Client: The target is the nucleoside deoxyribosyltransferase of Mycobacterium virus Wildcat: MVVYMKTYIAGPMSGIPEYNHPAFNAMAKRLRDVGIDVLNPAEIDAADPHDMPVQPWEFYLRRDLELVAREVDRMVMLPGWRESKGARLEHHVGKALKMEIVYPSRFEEWFEEQQKKAYQYA

The starting nanobody, numbered sequentially along its chain, is: QVQLQESGGGLVQPGGSLRLSCAASGSTISNNFVGWYRQAPGKQREPVAISLSATTALYAEPVKGRFTISRDNAQNKVYLQMNSLKPEDTAVYYCWLFSISSNEASWGQGTQVTVSS

Predicted structure:
């Protein structure tokens, strides 16, 4: 059975240089390189027009939680996610919805598994 | 350079429907964010519908359930189907493309939508 899974990247942004976008974008590339469909919040944030009014944190949280709850099948947690209020909220939703959740300790093994799947469909 | 051309705006009665179209050139829509913003008189420009991929979109709360964004990757076009239109939907609607690879936005010139009896 071929299952197409949309994968969301969760992790800390606040208090990290460039809002940790390089780490999010690097993970998005790594996932896409093995054929995985990715929702990357760093790309969504970067797309906001510079001249739009700054919104409260709850506005961005509602946007992201709606995507997670409605569109996401799998979540990849970046290092440091446990210290991020937003990432912990997203993680809680992912667990409640029984998503596949990939933690940093499993990245090497998990990506090897995904690479094998990609070759099986080549 | 990316160019975006909107069409399909006009006058319509409350409860009516319109379909906006946006033709893109100079970049493909398939790997980028595309969507629609609007600006009503005396107000700031606001997002309406943003297509993040072929299967995922975000909608502003006032338009959920009434508006649908879609893509035609073969024709490099994006559409906004607007149903159950209300006078408060009256605005200039702008097509928007965000290039993920270059981190740059492009805008169309806008198309007027007027909902009035």
């Amino acid at each position: 059975m071929v299952v197409y899974m949309k994968t969301y990247i969760a992790g800390p942004m606040s208090g990290i240089p460039e809002y940790n976008h390089p780490a999010f974008n690097a993970m998005a590339k790594r996932l896409r390189d093995v054929g995985i469909d990715v929702l990357n919040p760093a790309e969504i944030d970067a797309a906001d027009p510079h001249d739009m009014p700054v919104q409260p944190w709850e506005f961005y949280l509602r946007r992201d939680l709606e995507l997670v709850a409605r569109e996401v099948d799998r979540m990849v947690m970046l290092p440091g996610w446990r210290e991020s209020k937003g990432a912990r909220l997203e993680h809680h939703v992912g667990k409640a919805l029984k998503m596949e959740i990939v933690y940093p300790s499993r990245f090497e093994e998990w990506f090897e598994e995904q690479q094998k799947k990609a070759y099986q469909y080549a | 350079q990316v160019q975006l051309q909107e069409s399909g705006g006009g006058l319509v009665q409350p409860g009516g429907s319109l379909r906006l179209s946006c033709a893109a050139s100079g970049s493909t829509i398939s790997n980028n964010f595309v969507g629609w913003y609007r600006q009503a008189p005396g107000k700031q420009r606001e997002p309406v519908a943003i297509s993040l991929s072929a299967t995922t979109a975000l909608y502003a709360e006032p338009v959920k359930g009434r508006f649908t964004i879609s893509r035609d990757n073969a024709q490099n076009k994006v559409y906004l189907q607007m149903n159950s239109l209300k006078p408060e939907d009256t605005a200039v609607y702008y097509c928007w493309l965000f290039s993920i690879s270059s981190n740059e936005a492009s805008w169309g010139q806008g198309t007027q939508v007027t909902v009035s009896s």

Consultant: All structures and binding outcomes here are computed rather than measured.

Client: Is the variant with I100→L and N103→W, both in the nanobody's CDR3, predicted to bind worse than the starting design?

Consultant: Yes, worse. The replacements reshape one hydrophobic side chain and swap a small amide for a large aromatic. Neither design has a reliable placement on the target, so contacts cannot explain the difference. The starting design remains the current lead.

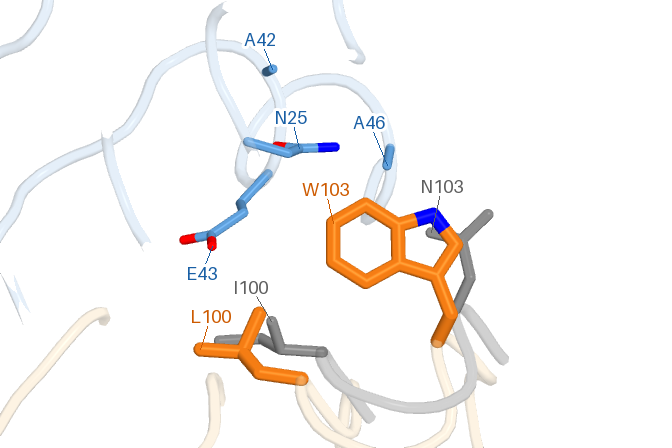
Binder replacements I100→L and N103→W, with old side chains gray, new ones orange, and target residues N25, A42, E43 and A46 blue. These views use one predicted model apiece and draw its polar contacts as dashes; the description keeps to bonds found in a majority of the models.

Client: Would S102→T with N103→G, also in CDR3, be preferred for engaging the target?

Consultant: No, the current lead is predicted to bind better. Threonine adds a methyl group and glycine generally loosens a loop, but the binding position is still uncertain, and so is the cause.

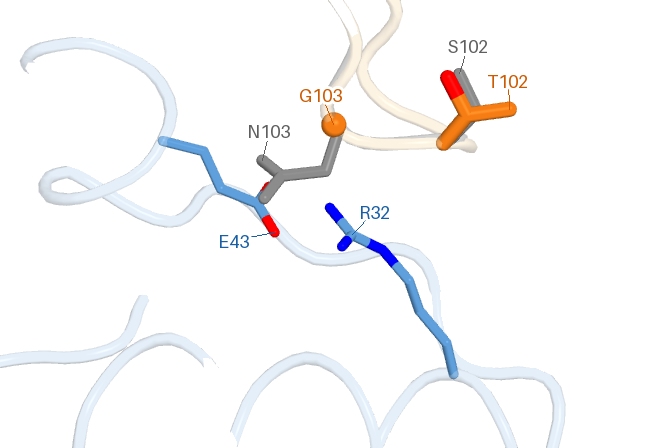
S102→T and N103→G with target R32 and E43, the old binder laid onto the new pose.

Client: Gain, loss or no change from F33→Y in CDR1 with T56→I in CDR2?

Consultant: A predicted loss. One position acquires a hydroxyl and the other gives one up. With no dependable pose before or after, neither can be tied to a target partner.

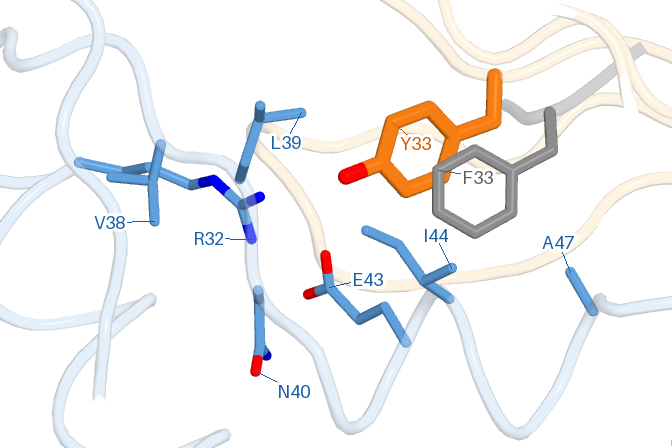
F33→Y with target residues including L39, E43, I44 and A47.

Client: Is T56→I worse than the current lead when paired with W96→Y in CDR3?

Consultant: Yes, it is predicted to be worse, again without a settled pose. Both variants containing I56 fall behind, but each has a second replacement, such as this smaller aromatic, so isoleucine cannot be singled out.

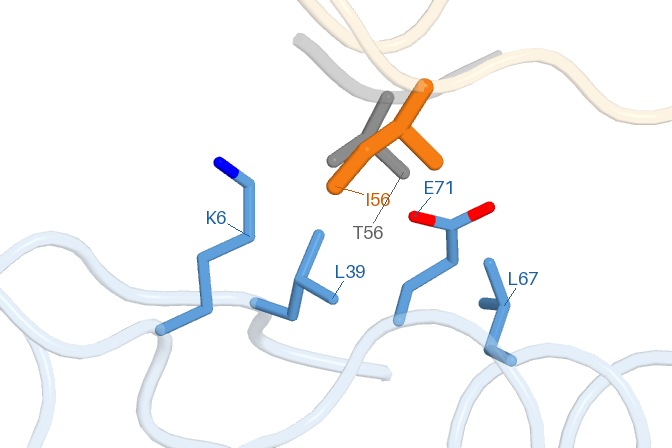
T56→I with target K6, L39, L67 and E71.

Client: Would F33→V in CDR1 with F98→G in CDR3 be preferred?

Consultant: No, the predictions favor the current lead. Removing both aromatic rings leaves less surface to bury, though the placement is too uncertain to confirm that explanation.

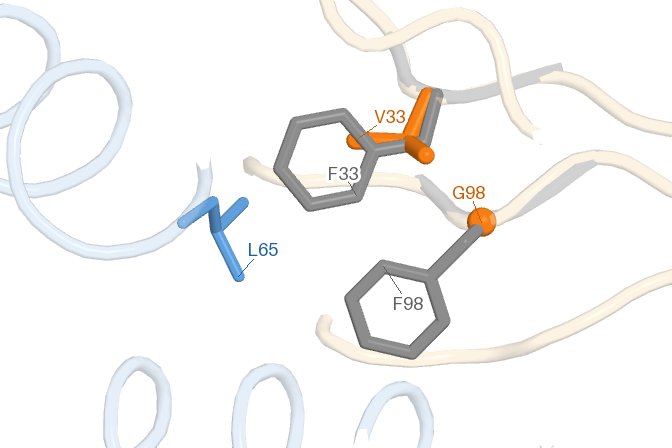
F33→V and F98→G with target L65, the old binder laid onto the new pose.

Client: Gain, loss or no change from L58→M in CDR2 with F98→L in CDR3?

Consultant: A computed loss. Both positions stay hydrophobic, with a more flexible chain at 58 and no ring at 98. The interface remains undefined and offers no explanation.

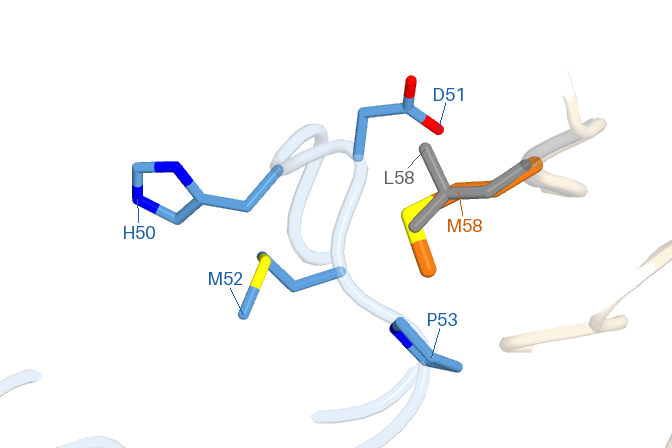
L58→M with target H50, D51, M52 and P53, the old binder laid onto the new pose.

Client: Is S53→L in CDR2 with F98→Y in CDR3 worse at binding?

Consultant: Yes, the prediction is worse. Leucine makes a small polar position greasy, and tyrosine adds a hydroxyl to the ring. There is no trustworthy pose to interpret, and the starting design is still the current lead.

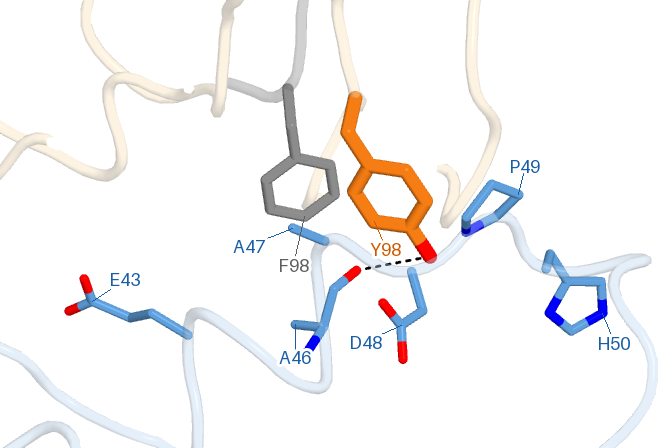
F98→Y with target E43, A46, A47, D48, P49 and H50.

Client: Would S53→D in CDR2 with E104→R in CDR3 be preferred?

Consultant: Yes, it is predicted to bind far better, and both replacements carry forward into the current lead. A well-defined pose now emerges, in which the binder's negatively charged D53 forms a salt bridge with K6 in a target loop. The binder's R104 has no consistent partner on the target. The salt bridge plausibly helps fix the orientation, but the charge reversal at 104 could act indirectly, and no variant separates the two.

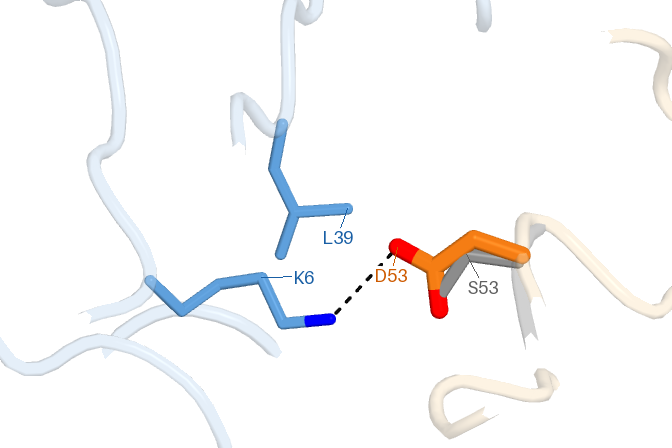
S53→D with target K6 and L39.

Client: Gain, loss or no change from L52→I in CDR2 with I100→F in CDR3?

Consultant: A large predicted loss. In the current lead, the binder's L52 nestles against a hydrophobic patch formed by target L39, I44 and L67, while its I100 rests on target E43. The variant loses its reliable pose. Isoleucine branches closer to the backbone than leucine and may fit the patch poorly, or phenylalanine may be too bulky at 100.

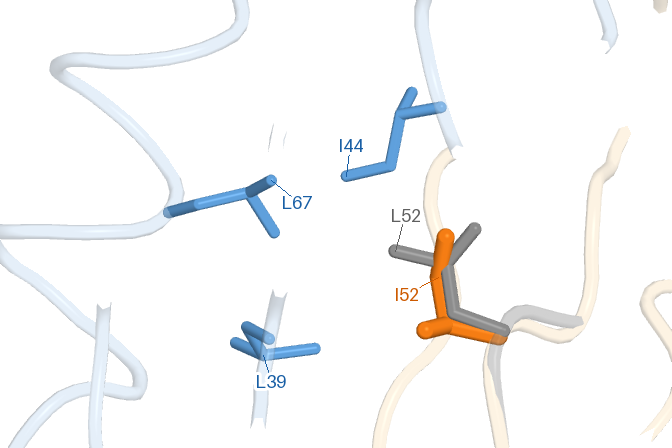
L52→I with target L39, I44 and L67, the variant laid onto the earlier design's pose.

Client: Is S101→E with N103→K, both in CDR3, worse than the current lead?

Consultant: Yes, far worse in the prediction. Binder position 101 makes no lasting contact as either residue. N103 only grazes target A46, whereas K103 lies against target A69 and R70 in a different pose. The new charges may disfavor the earlier arrangement, but these contacts do not reveal why.

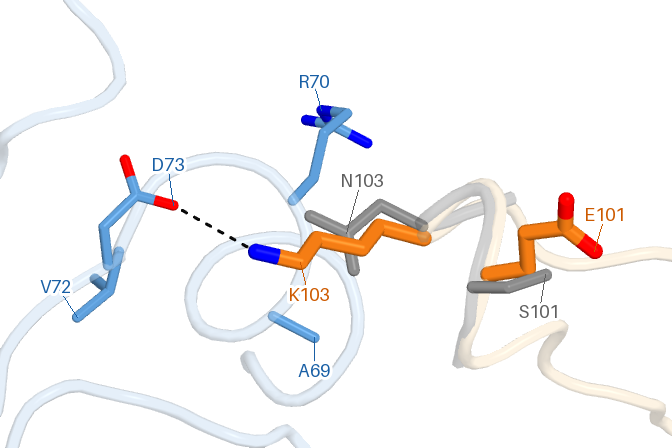
S101→E and N103→K with target A69, R70, V72 and D73, the old binder laid onto the new pose.

Client: Would S99→E with A105→R, again in CDR3, be preferred?

Consultant: Yes, it is expected to bind better, and both replacements join the current lead. The binder's A105 has no regular contact, but R105 hydrogen-bonds to the backbone of target A46 and D48, and to target H50. Arginine's length and multiple donors suit this spot, where a helix gives way to a loop. Binder position 99 has no stable partner before or after, so R105 is the likelier contributor, although it is not tested alone.

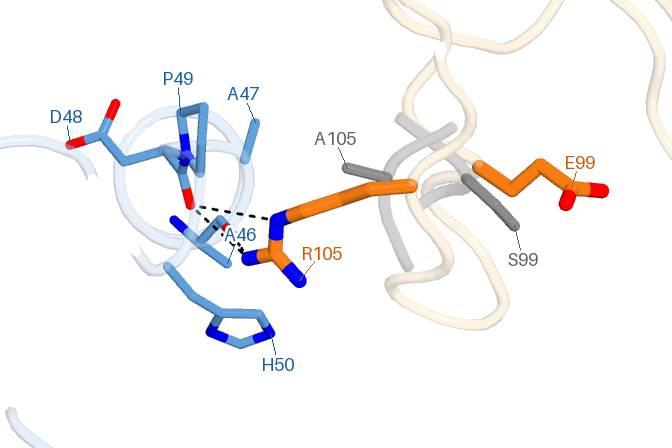
S99→E and A105→R with target A46, A47, D48, P49 and H50.

Client: Gain, loss or no change from F33→L in CDR1 with F98→A in CDR3?

Consultant: A large computed loss. The binder's F33 covers target E43, I44 and A47, while L33 reaches only E43. Its F98 lies over target A46 and A47, and A98 gives up that contact. The small alanines of this target helix probably leave room for broad rings, which the smaller replacements fail to fill.

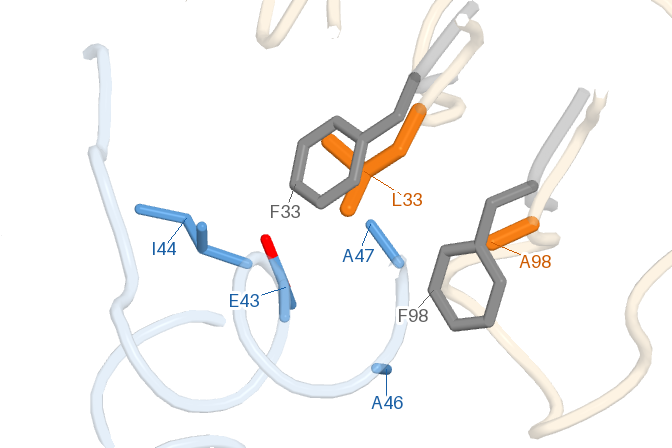
F33→L and F98→A with target E43, I44, A46 and A47.

Client: Is F98→K with R105→M, both in CDR3, worse at binding?

Consultant: Yes, it is predicted to be far worse. The binder's K98 still lies along target A46 and A47, and even adds a hydrogen bond to the A46 backbone. But M105 merely brushes target A47, without arginine's hydrogen bonds, and the binder's I100 loses contact with target E43. The new bond apparently cannot make up for those losses and the missing ring.

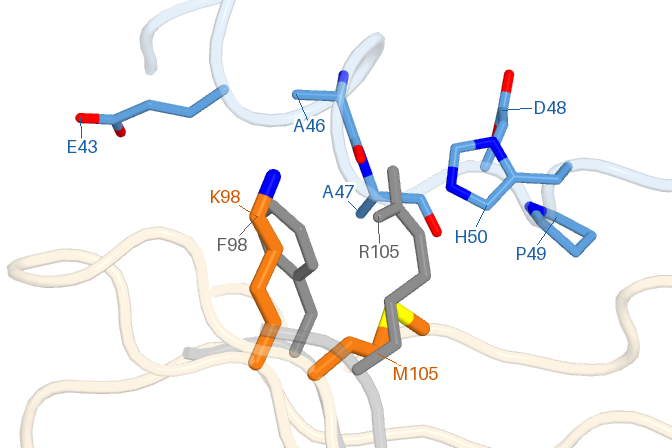
F98→K and R105→M with target E43, A46, A47, D48, P49 and H50.

Client: Would L52→V with T55→L, both in CDR2, be preferred?

Consultant: No, the current lead is predicted to bind far better. The variant has no dependable placement. Valine is shorter than the binder's L52 and may not span target L39, I44 and L67. Leucine at 55 also lacks a hydroxyl, and T55 hydrogen-bonds to target K6. Either change could be responsible.

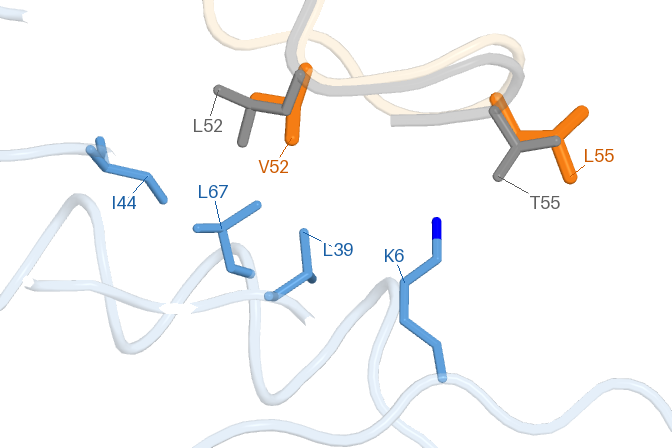
L52→V and T55→L with target K6, L39, I44 and L67.

Client: Gain, loss or no change from L52→P in CDR2 with R105→H in CDR3?

Consultant: A large predicted loss. The binder's P52 only skims target L39 and no longer meets I44 or L67. Its H105 sits against target A47 and P49, without the hydrogen bonds of R105. Histidine can donate such bonds but is probably too short here, so two parts of the interface seem to weaken together.

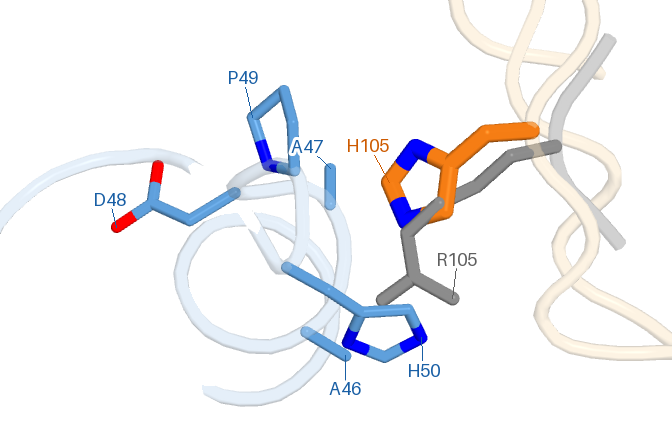
R105→H with target A46, A47, D48, P49 and H50.

Client: Is L52→D with L58→T, both in CDR2, worse than the current lead?

Consultant: Yes, far worse by prediction, and the pose becomes uncertain. Aspartate would bring a charge to the hydrophobic patch of target L39, I44 and L67, where burying it is likely costly. Threonine is shorter and more polar than the binder's L58, which leans on target R63 and L67.

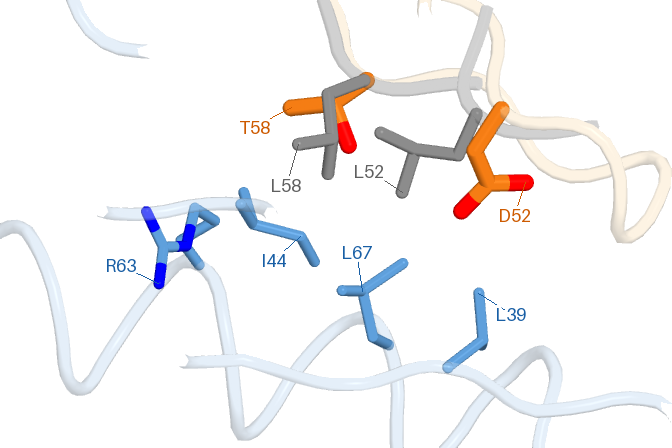
L52→D and L58→T with target L39, I44, R63 and L67, the variant laid onto the earlier design's pose.

Client: Which design is best overall?

Consultant: The one carrying S53→D, S99→E, E104→R and A105→R. It has a confidently modelled interface and is predicted to bind far better than the starting design.

Its sequence is: QVQLQESGGGLVQPGGSLRLSCAASGSTISNNFVGWYRQAPGKQREPVAISLDATTALYAEPVKGRFTISRDNAQNKVYLQMNSLKPEDTAVYYCWLFEISSNRRSWGQGTQVTVSS

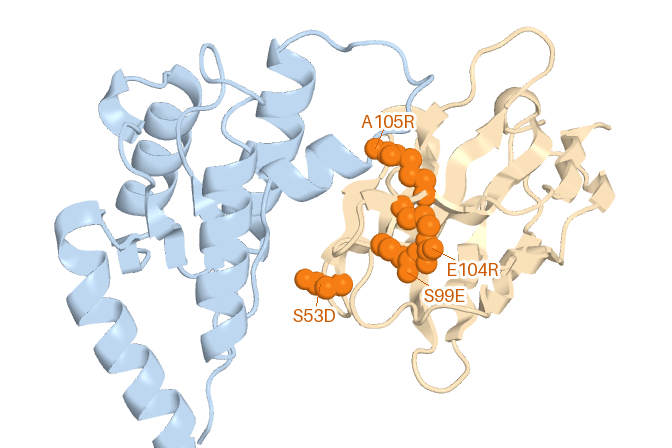
The final complex, with the target pale blue, the binder pale orange and side chains that differ from the start as orange spheres.

Client: What does this target want from a binder?

Consultant: The predictions favor hydrophobic contact bordered by well-placed polar groups. In CDR2, that means leucine at 52 against target L39, I44 and L67, and leucine at 58 against target R63 and L67. Beside them, the binder's acidic D53 and the threonines at 55 and 56 engage target K6.

Along the target helix from E43 to A47, the predictions favor aromatic rings at binder positions 33, 96 and 98, with I100 against target E43. At 105 they favor arginine, a long hydrogen-bond donor that reaches target A46, D48 and H50.

The binder's framework also takes part, though no variant probes it. Its Y37 and W107 meet target P49, its Q44 and P47 meet target P53 and M52 respectively, and its R45 and K64 form salt bridges with target D51 and E66. The binder's E61 also lies near target E66, a possible repulsion.

The predictions argue against shortening, reshaping or charging the binder's L52, shrinking its rings at 33 and 98, or trading its R105 for methionine or histidine. Since every replacement comes paired with another, these preferences for individual positions remain inferences.